# Editing an antibody Fv against UPF0367 protein tsr0804

Target, UPF0367 protein tsr0804 from Cyanophyceae: MYTIDLILRHVPMPVSIERKESAAAMAVYQQIQQAMASGTPTFLELTCDRQVGKKLTVLTSEIVAVQMADKDAPSSTISRGGFFAQLVQQTSN

Starting Fv, heavy chain (HC) and light chain (LC), each numbered sequentially: VH: EVQLVQSGAEVKKPGASVKVSCKASGYTFTRSTIHWVRQAPGQGLEWMGRIIIYDGNTNYAQKFQGRVTMTRDTSISTAYMELSRLRSDDTAVYYCARDLFDYWGQGTLVTVSS VL: QSVLTQPPSVSEAPRQRVTISCSGSSSISSNSLMHWYQQLPGKAPKLLIYYNSNRAAGVSDRFSGSKSGTSASLAISGLQSEDEADYYCAAWHFSLGEWVFGGGTKLTVL

Structure prediction before any mutation:
Amino acid sequence: MYTIDLILRHVPMPVSIERKESAAAMAVYQQIQQAMASGTPTFLELTCDRQVGKKLTVLTSEIVAVQMADKDAPSSTISRGGFFAQLVQQTSN
Amino acid sequence: EVQLVQSGAEVKKPGASVKVSCKASGYTFTRSTIHWVRQAPGQGLEWMGRIIIYDGNTNYAQKFQGRVTMTRDTSISTAYMELSRLRSDDTAVYYCARDLFDYWGQGTLVTVSS
Amino acid sequence: QSVLTQPPSVSEAPRQRVTISCSGSSSISSNSLMHWYQQLPGKAPKLLIYYNSNRAAGVSDRFSGSKSGTSASLAISGLQSEDEADYYCAAWHFSLGEWVFGGGTKLTVL
């Protein structure tokens, strides 16, 4: 299971979605990356494989950062959350 | 149904300016991005730039920087593209398109001739 | 044409399969997502494929897209005379900060 975490401007916690397959997770990561760079689309709708039927709509201009990680990876030095959580706190003011 | 309806064809002389309108309906206009794409006769599609309707932020292709201005009027759900200092190679059909180019206007022919 | 290169034309017989290539130059990122548009004669372009392989609403499953590295393909199976059109690939160019379109491919169904 792969996680994609977004830091949103003025939101104190990351927003997360999950994908079962690495290719699907990479596709979502690339969609978000392109949206942040191009400003297009203005609103990005995201779904989650773990929470079926959940829809998350994000204003693209409010995305500060995006991270993809293998949830099942054993590495603690690349773990989702540590550095990313610190970044969220810095941007939430 | 989503629609983008553009203003009519125009004939201009070199050195003039043209302003093309794109009226949106069938969706929340302020939640979209409007692109402008042109196509010279017998040629391919050329991206000119886009405007984020929510805040009016623009991004212009380098080729058109300094000659193009994109604006919107949210009260009438209309986007505008103005191209100045026209020359004969600006003769093209000008399209507006939404978001990931999922809906397109019908196109506006602009002819620049002396 | 400089960033995204397409063959100027392709042709194939009815009911056969054709592919249209779109080759990214070295300046485009392998992370760029490819999109495909159909333009019927005298009409505005229509979205066919977005994010490499997703079909737009209402688009036949005869159309499919794929991408490997900076190169992408649009495949059309069961060719019909209604498929005669110009086909464009497009991508966001991260370094230029611009959208780029391929030069277009004219499909003829013989």

All structures and outcomes here were computed by structure prediction, and none has been tested experimentally.

## 1. LC Y51G

With LC Y51G, computed binding went down. In the starting sequence, this CDR-L2 tyrosine lay against Q31 on the target's helix. Glycine removed the ring and gave the backbone more freedom, and the complex could no longer be modelled reliably. Either effect may have contributed. The starting sequence remained the parent.

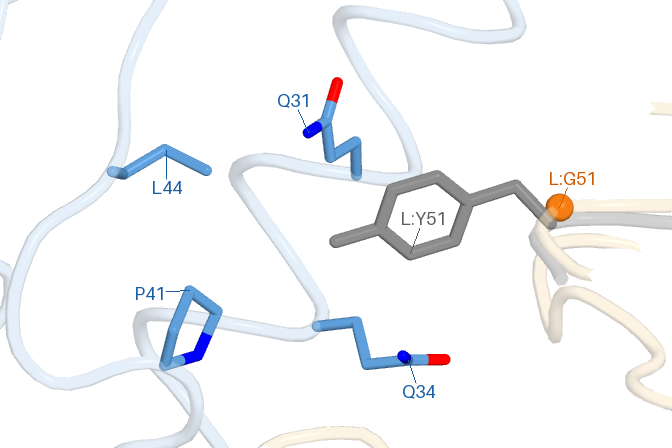
LC Y51G near target Q31, Q34, P41 and L44, with the old side chain in gray, the new one in orange and target residues in blue. These views use one predicted model apiece and draw its polar contacts as dashes; the description keeps to bonds found in a majority of the models.

## 2. HC Y54V

HC Y54V was predicted to bind more weakly than the parent sequence. The CDR-H2 tyrosine had made a hydrophobic contact with L59, on a target strand, whereas the valine design had no dependable bound arrangement. Valine is also hydrophobic, but it is short and branches next to the backbone, so it may have been unable to reach L59. The edit was dropped.

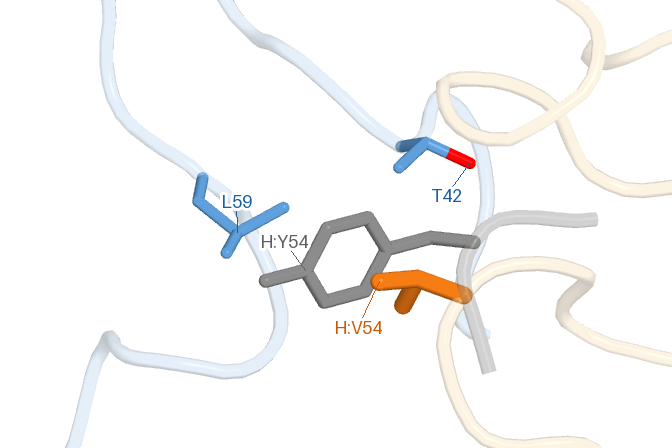
HC Y54V with target T42 and L59.

## 3. HC S32A / LC F94Y

Predicted binding improved with HC S32A/LC F94Y. In CDR-L3, the tyrosine kept the phenylalanine's contacts with target Q33, Q34 and A37 and added a hydrogen bond to the backbone of Q34. In CDR-H1, S32 had used its backbone to hydrogen-bond to target T42, which the alanine only grazed.

The added hydroxyl offered a plausible explanation, since it let the ring form a polar bond while still covering the helix. Neither edit was tested alone, however. Both entered the parent sequence.

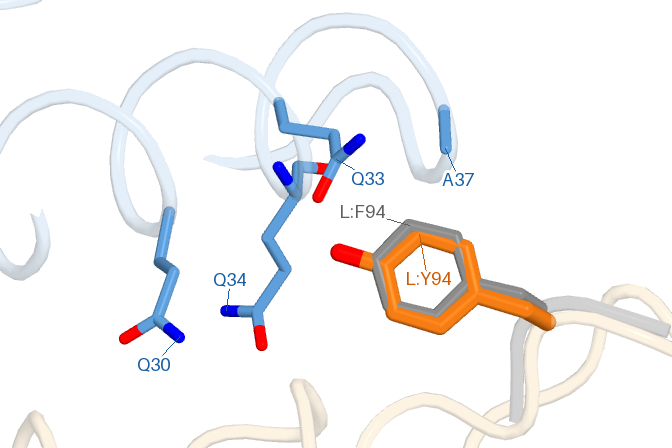
LC F94Y with target Q30, Q33, Q34 and A37.

## 4. HC Y54W / LC L33V

The pair HC Y54W/LC L33V was predicted to destabilize the complex. Both new residues kept the old partners: tryptophan rested on target L59, and valine in CDR-L1 on target Q30, Q31 and Q34. Elsewhere, the backbone of LC S30 gained a hydrogen bond to Q30, but HC T33 lost its bond to the target G39 backbone and LC Y94 lost its packing against Q34. The altered side-chain sizes may have shifted the fit, though the cost could not be assigned to either edit. Neither was kept.

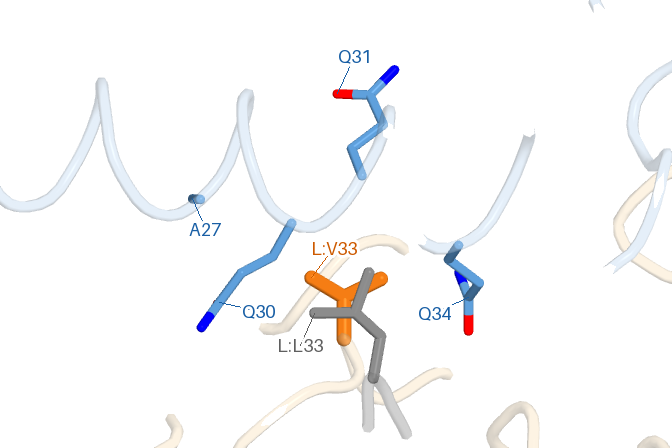
LC L33V with target A27, Q30, Q31 and Q34.

## 5. HC Y54R / LC W92S

Computed binding fell for HC Y54R/LC W92S. Arginine still reached target L59. In CDR-L3, the tryptophan had covered target Q34, A37 and S38, while serine only brushed Q34 and S38. LC L33 and LC Y94 also lost their packing against Q34, and Y94 lost its hydrogen bond there. Removing the broad indole probably loosened the fit along the helix, although the arginine may have shared the cost. The parent sequence stayed as it was.

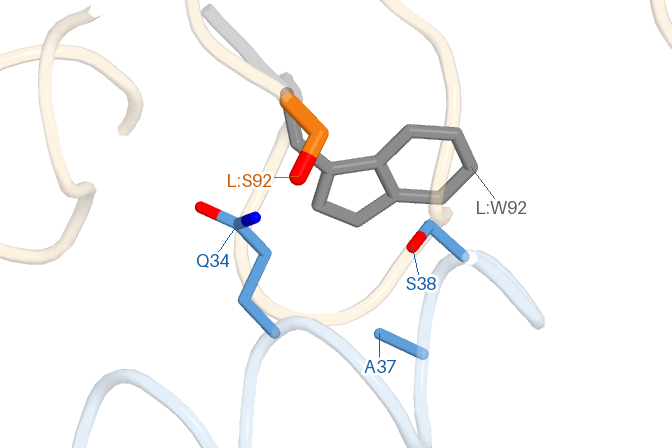
LC W92S with target Q34, A37 and S38.

## 6. HC T33I

HC T33I sharply reduced predicted binding. This CDR-H1 threonine had sat against the target loop that follows the helix, hydrogen-bonding to the backbone of G39 and, through both backbone and side chain, to T42. With isoleucine, no trustworthy complex emerged. The edit replaced a hydroxyl with a larger nonpolar group, so this design alone could not distinguish lost bonding from crowding. It was not carried forward.

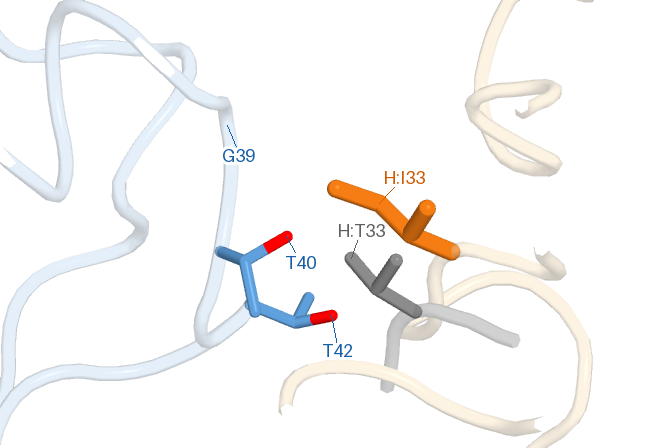
HC T33I with target G39, T40 and T42.

## 7. HC R31Y / HC T33I

HC R31Y/T33I was predicted to bind far more weakly than the parent sequence. HC R31, in CDR-H1, had lain against target F43, and T33 had bonded to G39 and T42. The placement of the edited Fv was too uncertain to assign contacts. Tyrosine could in principle stack with F43, but it did not offset the isoleucine, and its own effect remained unknown. Both edits were discarded.

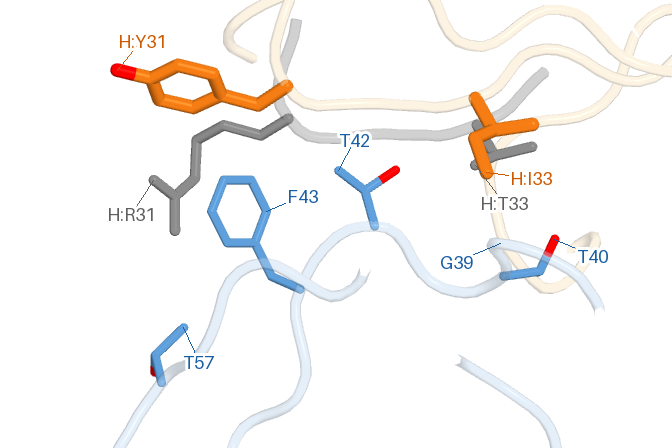
HC R31Y and HC T33I with target G39, T40, T42, F43 and T57.

## 8. LC S30D / S53N / N54Q / A56P

Computed binding went up with LC S30D/S53N/N54Q/A56P. Position 30 lies in CDR-L1 and the others in CDR-L2, and none touched the target consistently before or after editing. Their contacts therefore did not explain the gain. An indirect effect on loop shape was possible, for instance from proline restricting the backbone, but no edit was isolated. All four joined the parent sequence.

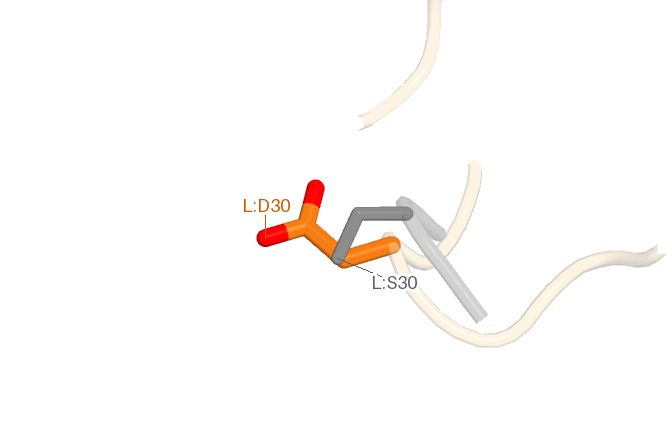
LC S30D, with no target residue near enough to be drawn.

## 9. LC L33I

LC L33I left predicted binding essentially unchanged. Isoleucine kept the leucine's contacts with target Q30 and Q31 but not with Q34, and LC W92 also slipped away from Q34. A nonpolar side chain of the same size apparently served about as well here despite its different branching. The parent sequence kept leucine.

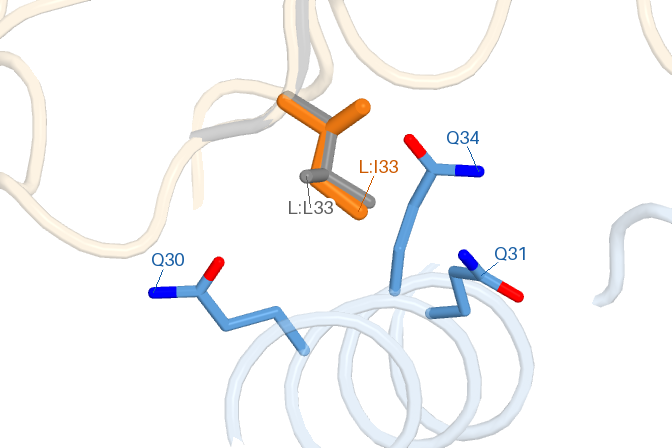
LC L33I with target Q30, Q31 and Q34.

## 10. HC Y54M

For HC Y54M, computed binding stayed about level. Methionine maintained the tyrosine's contact with target L59 and also reached F43, while LC H35 lost a hydrogen bond to target Q34. The aromatic ring thus seemed dispensable. Compared with the earlier valine, methionine is longer and more flexible, which probably helped it meet the hydrophobic strand surface. The edit was not adopted.

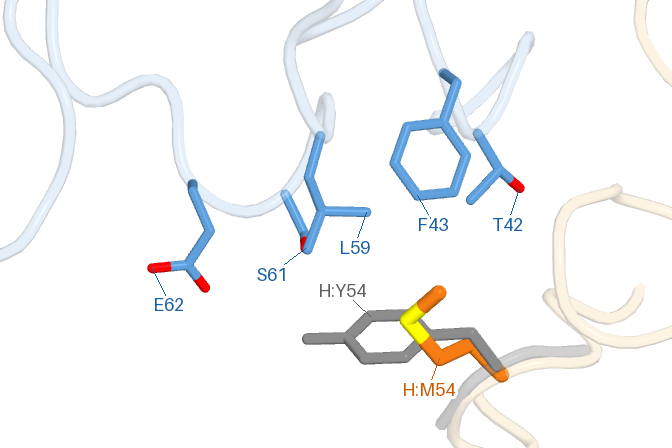
HC Y54M with target T42, F43, L59, S61 and E62.

## 11. HC T33A

HC T33A was predicted to stabilize the complex. Alanine kept the backbone hydrogen bond to target T42 and gave up the threonine's side-chain bonds to G39 and T42. Meanwhile HC D99, in CDR-H3, gained hydrogen bonds to both the backbone and the side chain of T42.

The smaller residue may have let the target loop settle against the aspartate. Because alanine and isoleucine both lack a hydroxyl, the earlier loss with T33I now looked more like a matter of bulk than of missing bonds. A33 became part of the parent sequence.

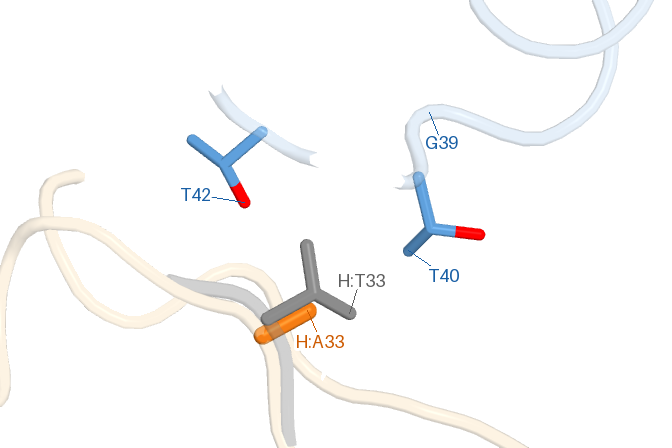
HC T33A with target G39, T40 and T42.

## 12. HC I52L / D99E / L100P / LC Y51F

Predicted binding dropped steeply with HC I52L/D99E/L100P/LC Y51F. In CDR-H2, I52 had rested on target G39, whereas leucine only skimmed G39, T40 and T42. Glutamate preserved the aspartate's bonds to T42 and extended its packing from P41 to T40 and T42. Proline lost the contact that L100 had made with P41, and LC F51 still met target Q31.

The HC A33 bond to T42 disappeared, as did the contacts of LC H35 and LC W99 with target Q34. A longer acid beside a rigid proline may have reshaped CDR-H3, but no single cause could be identified. None of the edits was retained.

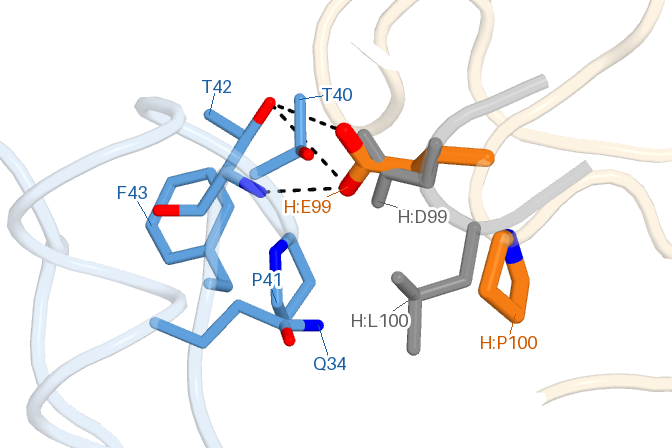
HC D99E and HC L100P with target Q34, T40, P41, T42 and F43.

## 13. HC D99E / LC L33S

The design with HC D99E/LC L33S was predicted to bind more weakly. Glutamate again kept the hydrogen bonds to target T42, and it lay against P41 and T42. Serine formed a backbone hydrogen bond to target Q34 but lost the leucine's packing along Q30, Q31 and Q34. LC W99 also lost contact with Q34. Reduced coverage of the helix was a likely cost, though the longer acid could have contributed. The parent sequence was retained.

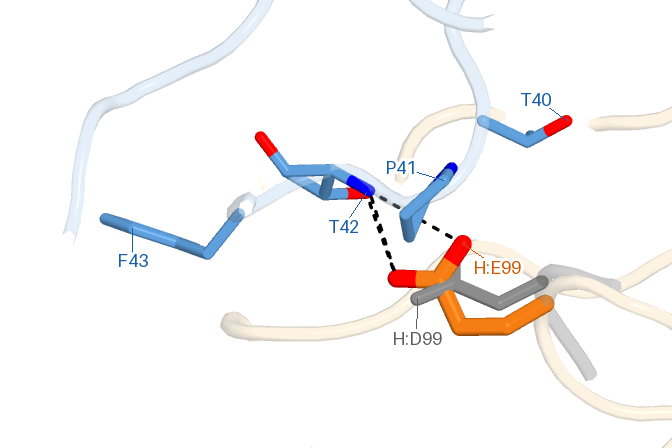
HC D99E with target T40, P41, T42 and F43.

## 14. HC D55N / LC G97P

HC D55N/LC G97P made no clear difference to predicted binding. Neither position, in CDR-H2 and CDR-L3 respectively, had a persistent target contact with the old or the new residue. HC I52 lost its contact with target G39 at no evident net cost. Removing a charge and stiffening a loop appeared tolerable together at these sites, but the edits were not kept.

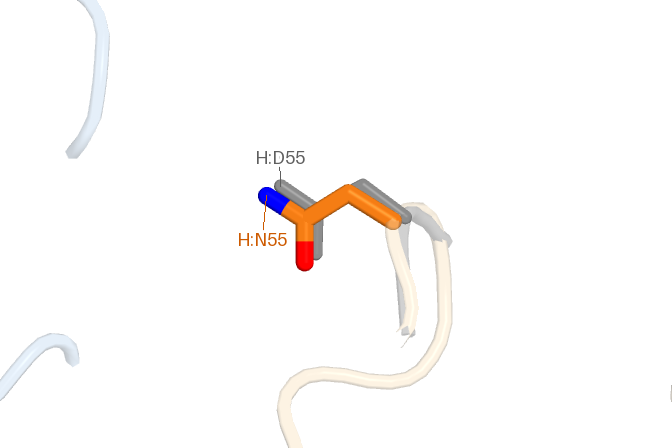
HC D55N, with no target residue within drawing range.

## 15. HC R31D / I52L / D99H / LC Y94P

Computed binding went down substantially with HC R31D/I52L/D99H/LC Y94P. In the parent sequence, HC R31 met target F43, I52 met G39, and D99 touched P41 and bonded to T42. LC Y94 covered target Q33 and A37 and bonded to the Q34 backbone. The edited Fv could not be placed with confidence. Losing the carboxylate at the loop and the aromatic ring at the helix probably disturbed both regions, though the individual effects were inseparable. The design was set aside.

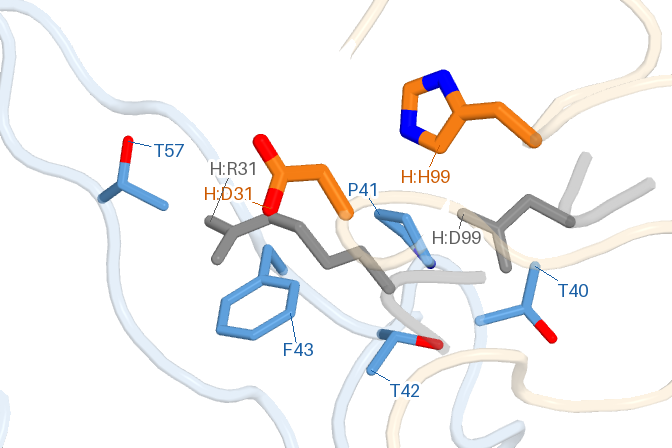
HC R31D and HC D99H with target T40, P41, T42, F43 and T57.

## 16. HC Y54R / LC W92F / Y94R / W99L

HC Y54R/LC W92F/Y94R/W99L was predicted to destabilize the complex strongly. HC R54 stayed on target L59, and LC F92 kept the tryptophan's contacts with Q34, A37 and S38. LC R94, however, only grazed Q33, without the tyrosine's A37 contact or Q34 bond. LC L99 had no lasting contact where tryptophan had met Q34 and S38.

LC N31 gained packing against target Q30, and HC I52 lost it against G39. The contact changes pointed toward the missing rings at LC 94 and 99, without isolating either. No edit was carried forward.

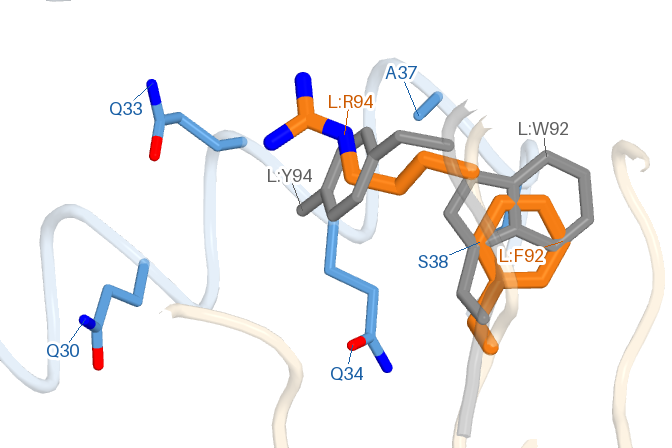
LC W92F and LC Y94R with target Q30, Q33, Q34, A37 and S38.

## 17. HC D99M / LC W92T

Predicted binding was greatly reduced by HC D99M/LC W92T. Methionine lacks the carboxylate that had bonded to target T42, and threonine is much smaller than the tryptophan that had spanned Q34, A37 and S38. Modelling gave no reliable complex, so new contacts could not be read. Either edit could have been responsible, and both were dropped.

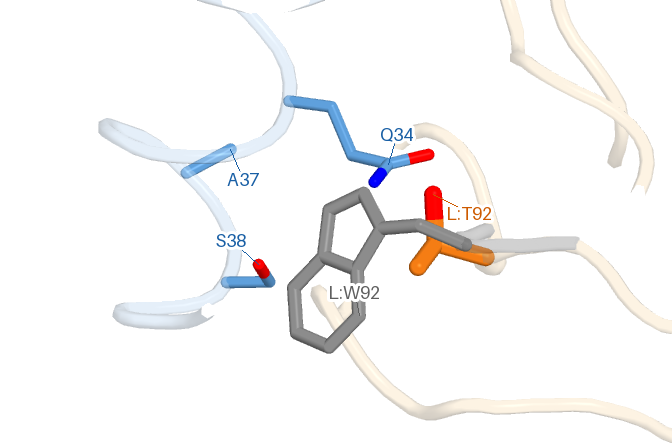
LC W92T, with the variant overlaid on the parent's pose, beside target Q34, A37 and S38.

## 18. HC Y54L

With HC Y54L, computed binding held roughly steady. Leucine took over the tyrosine's contact with target L59. Together with the methionine and valine designs, this suggested that the position needed a hydrophobic side chain with enough reach, whether aromatic or not. The parent sequence kept tyrosine.

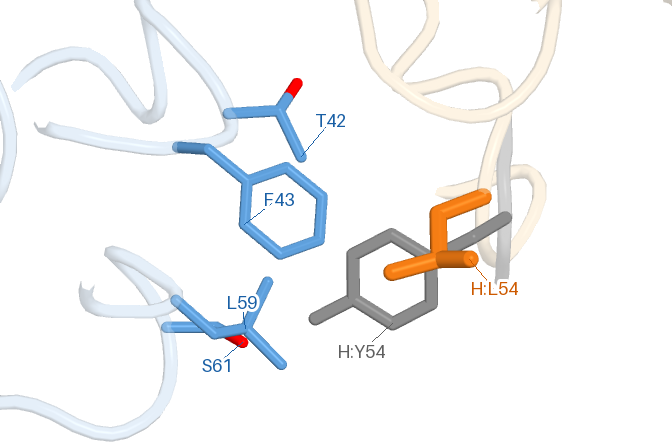
HC Y54L with target T42, F43, L59 and S61.

## The final design

The best sequence came from design 11 and carried HC S32A/T33A and LC S30D/S53N/N54Q/A56P/F94Y. It was predicted to bind much more tightly than the starting Fv, with moderate confidence in the modelled interface.

Final sequence: VH: EVQLVQSGAEVKKPGASVKVSCKASGYTFTRAAIHWVRQAPGQGLEWMGRIIIYDGNTNYAQKFQGRVTMTRDTSISTAYMELSRLRSDDTAVYYCARDLFDYWGQGTLVTVSS VL: QSVLTQPPSVSEAPRQRVTISCSGSSSISDNSLMHWYQQLPGKAPKLLIYYNNQRPAGVSDRFSGSKSGTSASLAISGLQSEDEADYYCAAWHYSLGEWVFGGGTKLTVL

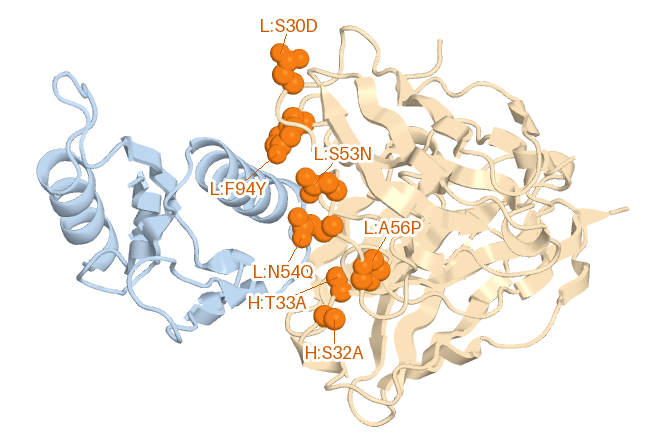
The whole final complex, with the target in pale blue, the binder in pale orange and side chains that differ from the start as orange spheres.

## What the predictions favored against this target

Along the target helix from Q30 to S38, the predictions favored broad side chains. LC W92, Y94 and W99 laid aromatic rings against it, and the Y94 hydroxyl bonded to the Q34 backbone. LC Y51 covered Q31, LC 33 accepted leucine or isoleucine, and LC N31 and H35 hydrogen-bonded to Q30 and Q34. HC R50 bonded to the S38 backbone.

At the target's G39 to T42 loop, they favored a small residue at HC 33, whose backbone bonded to T42, together with aspartate at HC 99. HC I52, H35 and L100 lay against G39, T40 and P41, respectively. On the target strands, HC R31 met F43, and HC 54 suited a hydrophobic residue able to reach L59, with tyrosine, methionine and leucine performing similarly.

The clearest things to avoid, each predicted to weaken binding on its own, were isoleucine at HC 33, valine at HC 54 and glycine at LC 51. Designs that replaced HC D99, put valine or serine at LC 33, or removed the CDR-L3 aromatic rings also lost computed binding, although that evidence came only from combined edits.